The target was a carboxymuconolactone decarboxylase-like domain-containing protein from Bacillota, possibly represented here by a single domain. The binding site lay across its helices and mixed charged side chains with hydrophobic ones.

Target sequence: MSYIDERKENGEMNKELVKSAPEIMKAFGDLHAEYTKESATTLVEKEMVALGISITIKCIPCMLAHITSFKKAGGTREQLVDVIKTCILMNGGPGTAYGAKALKMYDELD

The binder was a 121-residue nanobody, numbered sequentially rather than by an antibody scheme.

Starting sequence: EVQLVESGGGLVQPGGSLRLSCAASGSDVSENYMAWYRQAPGKGRELVAGIGSKGSTTYADSVKGRFTISRDNAKNTLYLQMNSLRPEDTAVYYCAFLDESPDYYGVHLYWGQGTLVTVSS

This is the structural model for those sequences.
Amino acid sequence: MSYIDERKENGEMNKELVKSAPEIMKAFGDLHAEYTKESATTLVEKEMVALGISITIKCIPCMLAHITSFKKAGGTREQLVDVIKTCILMNGGPGTAYGAKALKMYDELD
Amino acid sequence: EVQLVESGGGLVQPGGSLRLSCAASGSDVSENYMAWYRQAPGKGRELVAGIGSKGSTTYADSVKGRFTISRDNAKNTLYLQMNSLRPEDTAVYYCAFLDESPDYYGVHLYWGQGTLVTVSS
């Protein structure tokens, strides 16, 4: 299954959660909207931090979402490689394993 | 960008009927899940009825057989026919539109401002 397919499947599962728990999921979406507002950091910089966290906690759905947002915001493959270097410094082997997955997501996802 | 405006609420006696409407603007909503939720005082919003893009419908157990959800795609409008109304149906009724996105964080419900339904003798 490609990362494109996995992202789509995760989206379908998330829709059912939204339908079942609409108020908390609306609040979560509002939190995300606040996160994306113009501030001291650019959206690309914010997504780089989010990717470092996502790789570190090994959350594949989070990585898929944040790679998507990162690319949409204009994040480059070279910037992602730099995030992965930090993950390897801080996490060692898991940083390489999940960093490699993030890089493949970047290359596969539109 | 999508705006939802509910109408058709009011005061009705037990056993009565009302038809709620939800006019959508700012986008064509025909390909999206839409639903009616309701909120009684001091409670969270609960799903009343939903309708999928292919016309499949779902209903809360408490309203099955009494309420009917439908949509008119030509008018970009969602409806809720409410029959055999009971005092426990008293609530603010909200039209909801599910914004569908491949982005994990981009999936959430948009709400209208609601329309009050009061069932009282």

All structures and effects described here were computed and may not reflect real binding. Each mutant was made from, and compared with, the best design so far, called the parent.

## Mutant 1

Consider L98V+D103R+Y104N, which was predicted to hurt binding. In the parent's CDR3, L98 packed against target K15 and V18, D103 hydrogen-bonded to target S69, and Y104 lay against target N14 and A65. The mutant could not be placed reliably, so the cost of shrinking two side chains could not be separated from that of reversing a charge.

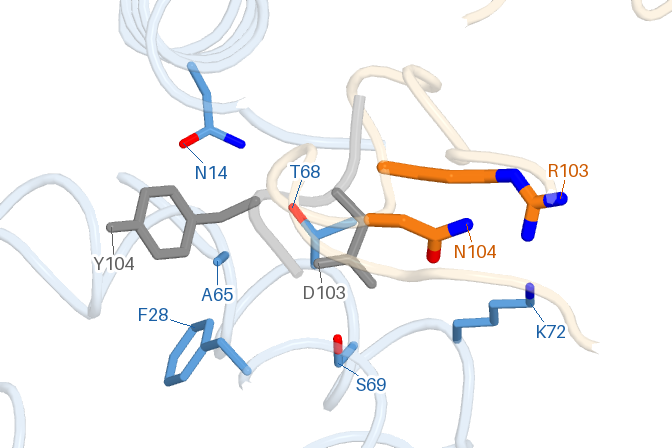
D103R and Y104N near target N14, A65 and S69, with old side chains gray, new ones orange and target residues blue. Dashes in these pictures mark polar contacts in a single prediction; the text goes by what most predictions agree on, which may be fewer bonds.

## Mutant 2

The L98N+E100D+Y104E+Y105F mutant was expected to lose affinity. Its position on the target was uncertain. Shortening E100 may have strained its salt bridge with target K15, while phenylalanine lacked the hydroxyl that Y105 could offer target H66.

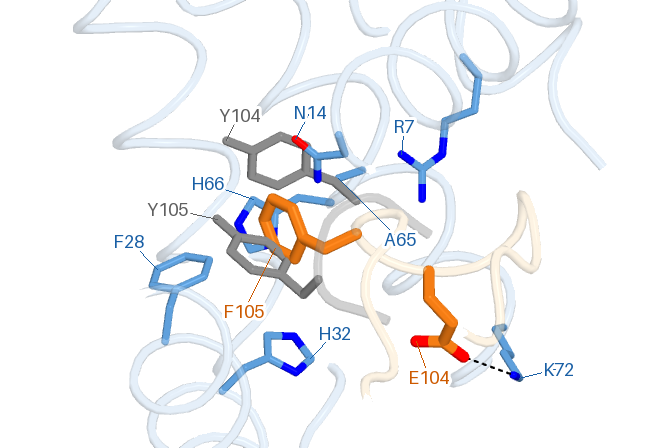
Y105F and Y104E near target N14, F28, H32 and H66.

## Mutant 3

With Y33W+Y104E+Y105R+L109Y, modelled binding dropped. No dependable structure emerged. Y105 had nestled among target F28, H32, A65 and H66, and L109 against target V18 and P22; a charge or a bulkier ring may have suited these surfaces poorly.

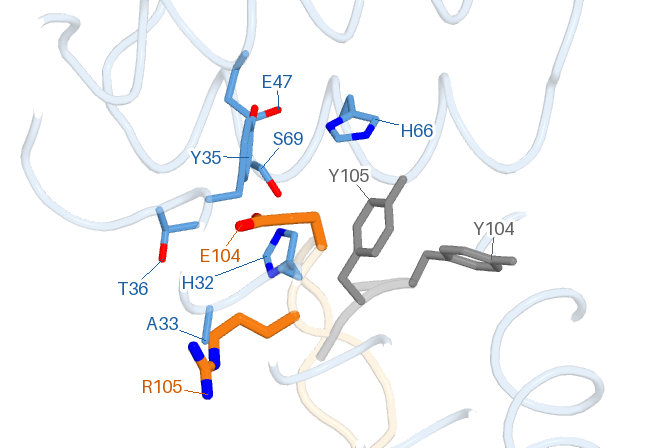
Y104E and Y105R, overlaid on the parent's pose, near target H32, H66 and S69.

## Mutant 4

In the Y33H+L98F+Y105H mutant, predicted recognition was poorer. Histidine offered a smaller, more polar ring both in CDR1, where Y33 had touched target K19, and beside target F28. Without a trustworthy pose, no single cause could be assigned.

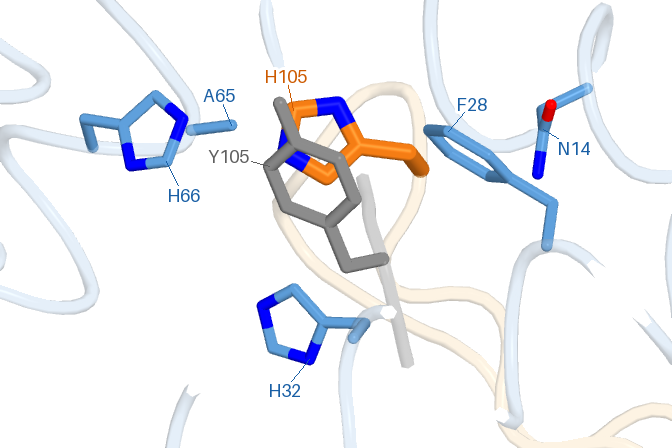
Y105H near target F28, H32, A65 and H66.

## Mutant 5

Next came Y104G, which was predicted to weaken binding. Glycine removed the ring that had packed against target N14 and A65 and probably loosened the loop. The binding geometry became uncertain, and the starting design remained the parent.

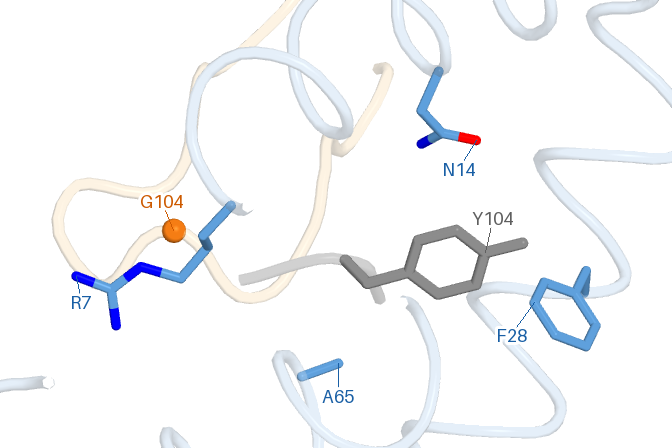
Y104G, overlaid on the parent's pose, near target N14 and A65.

## Mutant 6

The Y33W+T58E+Y104G+G106Y mutant was expected to gain greatly in affinity, and it became the parent. Y106 took over the site formed by target F28, H32, A65 and H66, including the hydrogen bond to H66, while Y105 shifted toward target P61 and C62. The backbones of G104 and P102 formed new hydrogen bonds with target G11 and R7, respectively.

Outside CDR3, W33 spanned target K15 and K19, and E58 in CDR2 formed a salt bridge with that same K19. Y104G had been unfavorable alone, so glycine may have been useful only in a rearranged loop. No mutation could be credited individually.

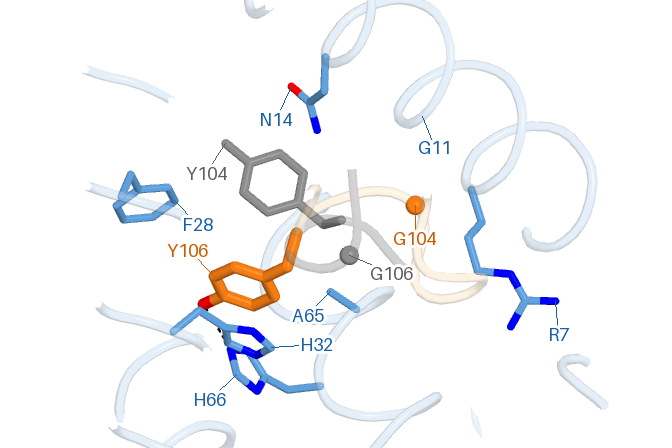
Y104G and G106Y near target G11, N14, F28, H32 and H66.

## Mutant 7

On introducing D103R+G104S+V107T, modelled binding fell sharply. The new contacts could not be determined. Arginine may have crowded target A65 and T68, serine may have restricted the backbone at 104, and threonine added polarity where V107 had met target V18.

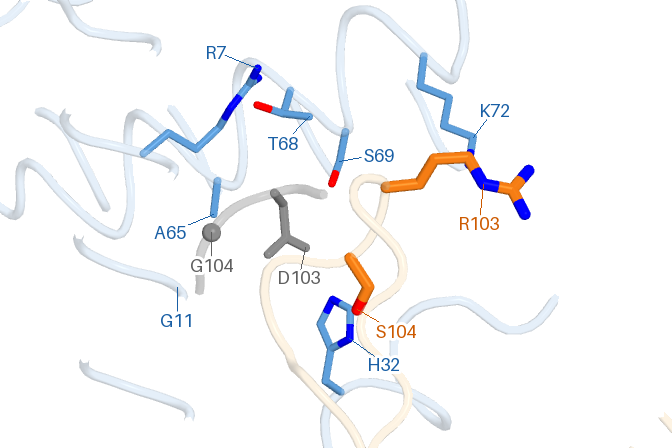
D103R and G104S, overlaid on the parent's pose, near target G11, A65 and T68.

## Mutant 8

For W33Q+D103L+G104W+L109V, predicted recognition was much poorer. The complex was too uncertain to interpret. The mutations removed the ring against target K15 and K19, shortened a hydrophobic contact with target V18 and P22, and added bulk where the loop had closely approached target G11.

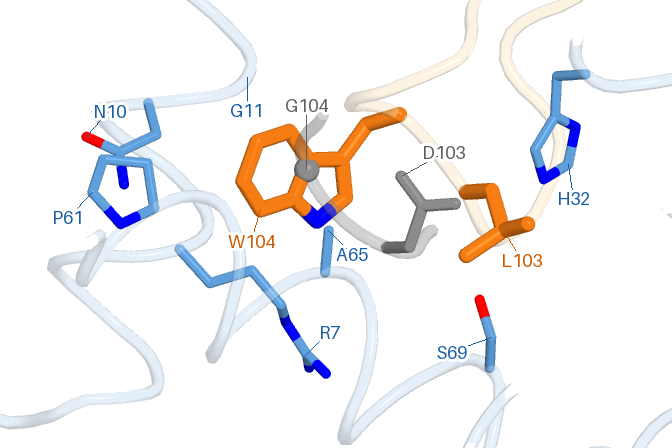
G104W and D103L near target R7, G11 and A65.

## Mutant 9

Now take H108R, which was predicted to hurt binding. H108 had hydrogen-bonded to target H32 and the backbone of target G29. Arginine exchanged these bonds for a salt bridge with target D30 and came near the like charge of target K26. W33, L47 and E58 also lost packing on the target's lysines, so the bridge apparently did not repay its cost.

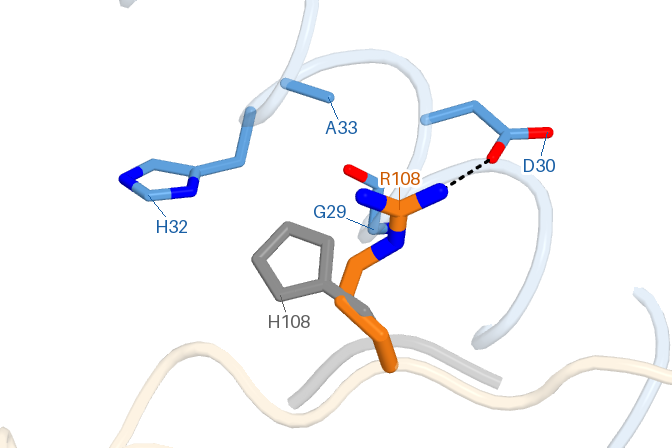
H108R near target G29, D30, H32 and A33.

## Mutant 10

The Y105A mutant was expected to lose much of its affinity. Y105 had packed against target F28, P61, C62 and A65, with a backbone hydrogen bond to target N14. Alanine touched only target T68, and packing on the target's lysines also diminished. A methyl group was probably too small to seat the loop.

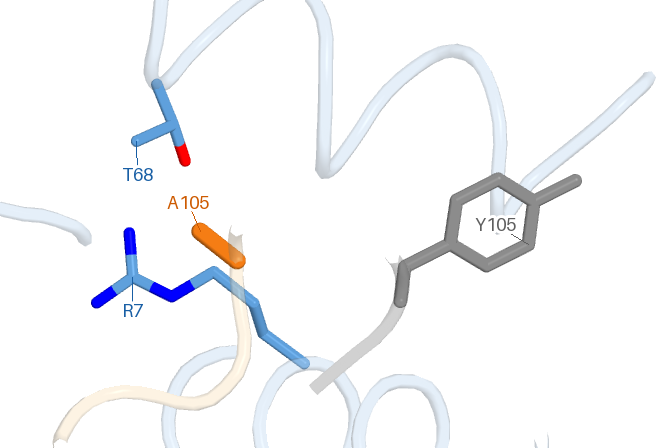
Y105A near target R7 and T68, with the parent overlaid on the new pose.

## Mutant 11

With D28I+Y105L+V107D, modelled binding rose, and all three mutations were carried forward. L105 retained the contact with target A65 and the backbone bond to target N14, suggesting that a ring was unnecessary here. D107 traded packing on target V18 for a hydrogen bond to target N14, which G104 no longer bonded. I28 in CDR1 made no persistent contact, and the individual contributions remained unresolved.

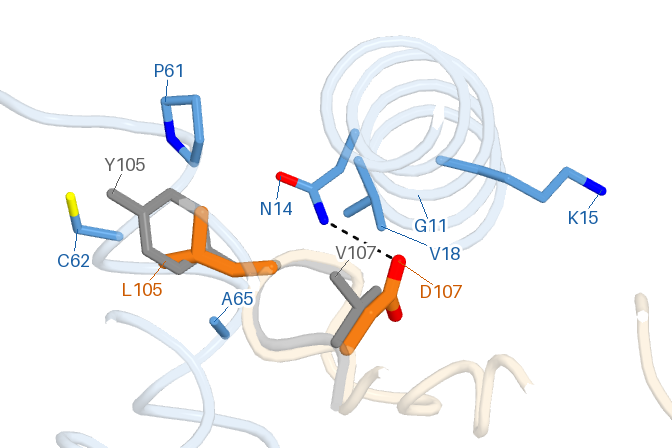
Y105L and V107D near target N14, V18 and A65.

## Mutant 12

In the L98F+L105I+L109N mutant, predicted recognition was far poorer. F98 lost contact with target K15, and polar N109 left target V18 and P22 for K26. I105 packed against target P61, C62 and A65 but lacked the backbone bond to N14. Its wider contacts evidently did not offset the combined changes.

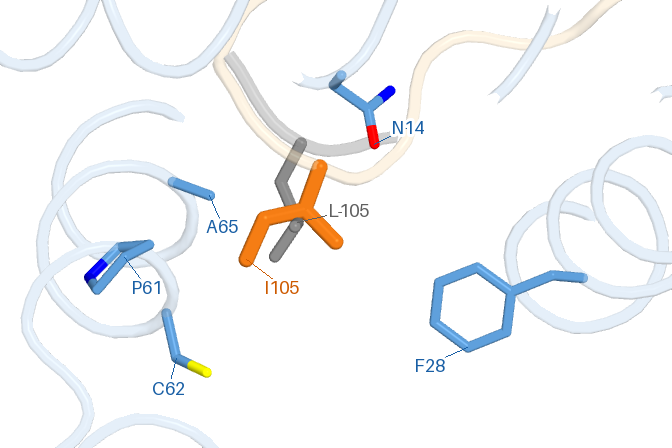
L105I near target N14, P61, C62 and A65.

## Mutant 13

Consider G52D+P102A+D103S, predicted to hurt binding severely. D52 in CDR2 only grazed target K15. A102 lost the backbone bond to target R7, and S103 moved from target A65 and T68 to R7. L105 and D107 both lost their bonds to target N14, perhaps because proline's rigidity had been holding the loop in shape.

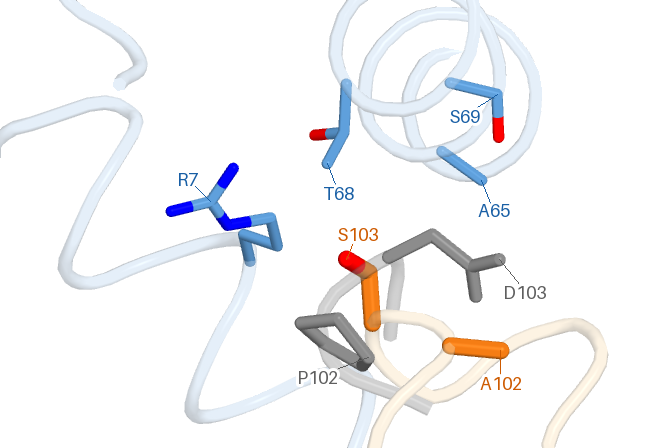
D103S and P102A near target R7, A65 and T68.

## Mutant 14

The H108R mutant of the current parent was expected to gain affinity, and the mutation was kept. Here H108 had merely packed against target G29. Arginine preserved that contact, reached target A33 and formed a salt bridge with target D30, although G104 lost its bond to target G11. Unlike in mutant 9, there were no histidine hydrogen bonds to sacrifice, which may explain the opposite result.

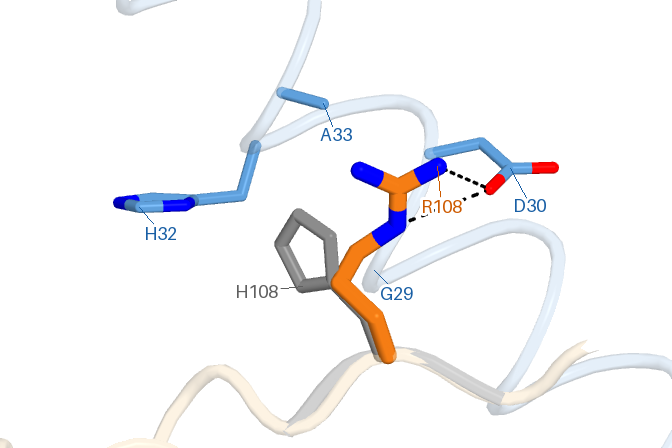
H108R near target G29, D30 and A33.

## Mutant 15

With D103Y+R108L+L109G, modelled binding dropped steeply. No reliable pose was found. Leucine could not form the salt bridge with target D30, glycine had no side chain to cover target V18 and P22, and tyrosine added bulk beside target A65 and T68.

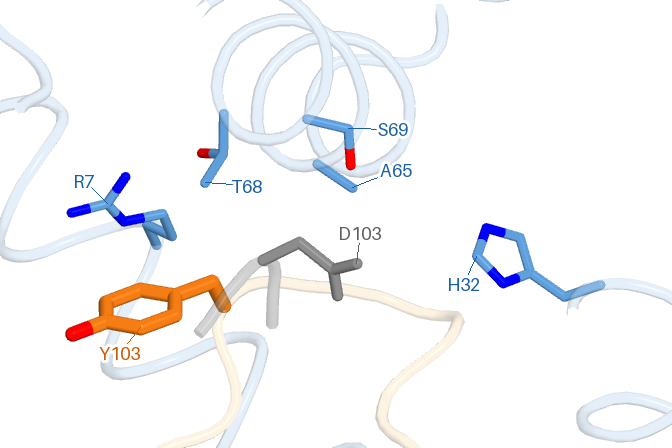
D103Y near target A65, T68 and S69.

## Mutant 16

For P102Q+D103H+Y106S, predicted recognition was much poorer. Q102 exchanged the bond to target R7 for one to target S69, and H103 left target A65 for R7. S106 hydrogen-bonded to target H32 but no longer reached A65 or H66. These polar bonds seemed poor substitutes for the original loop shape and aromatic packing.

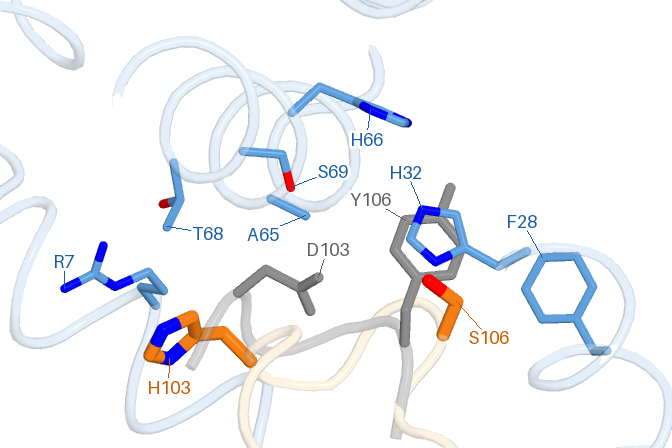
Y106S and D103H near target R7, F28, H32 and H66.

## Mutant 17

Now take D103S alone, which was predicted to leave binding about unchanged. Serine packed against target A65 and T68 as aspartate had, although L105 lost its backbone bond to target N14. The negative charge thus appeared dispensable, pointing to G52D or P102A as likelier causes in mutant 13. The parent retained D103.

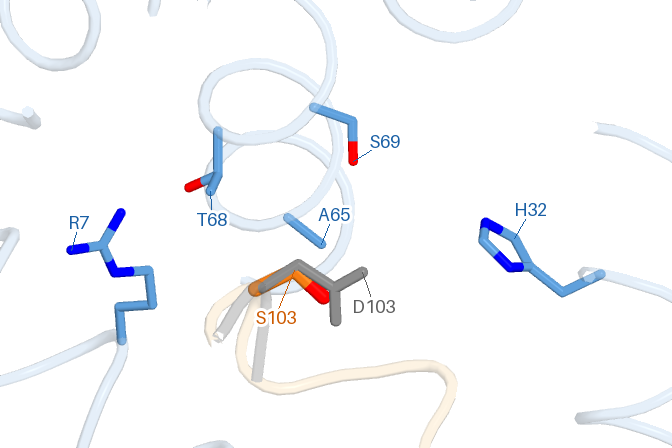
D103S near target A65 and T68.

## Mutant 18

The P102I+D103K+L105Y mutant was expected to lose affinity heavily. I102 lost the bond to target R7, and K103 left target A65 and T68. Y105 touched target P61 and C62 but not A65 or N14. Since tyrosine had served at 105 earlier, the changes at 102 and 103 may have displaced the loop.

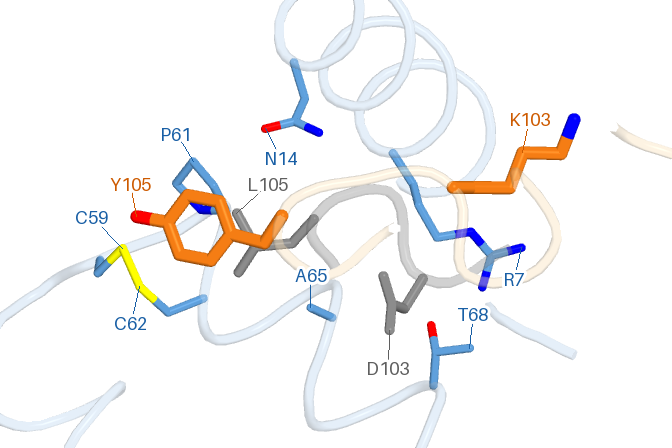
L105Y and D103K near target R7, P61, C62 and A65.

## What the target favored

The best design was mutant 14, carrying D28I+Y33W+T58E+Y104G+Y105L+G106Y+V107D+H108R. It was predicted to bind far better than the starting nanobody, with a confidently modelled interface.

Final sequence: EVQLVESGGGLVQPGGSLRLSCAASGSIVSENWMAWYRQAPGKGRELVAGIGSKGSTEYADSVKGRFTISRDNAKNTLYLQMNSLRPEDTAVYYCAFLDESPDGLYDRLYWGQGTLVTVSS

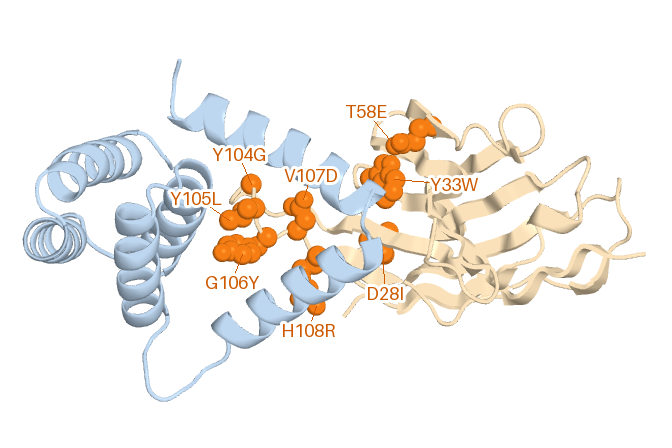
The final complex, with the target pale blue, the binder pale orange and side chains that differ from the start as orange spheres.

The predictions favored a CDR3 that placed tyrosine at 106 among target F28, H32, A65 and H66, with a substantial hydrophobic side chain at 105 and leucine at 109 over target V18 and P22. Proline at 102, a small residue at 103 and glycine at 104 appeared to support this arrangement, with D107 bonding to target N14.

Around this core, the favored design paired opposite charges: E100 with target K15, E58 with target K19 and, in the final loop, R108 with target D30. L98 and W33 packed against those lysines, while framework Y37, R45 and W111 covered the target helices from K19 to K26.

The predictions argued against alanine at 105. More tentatively, because these mutations came in groups, they disfavored replacing P102, L98 or L109, enlarging 103 or 104, and shrinking Y106. Both Y104G and H108R were best judged together with the loop around them.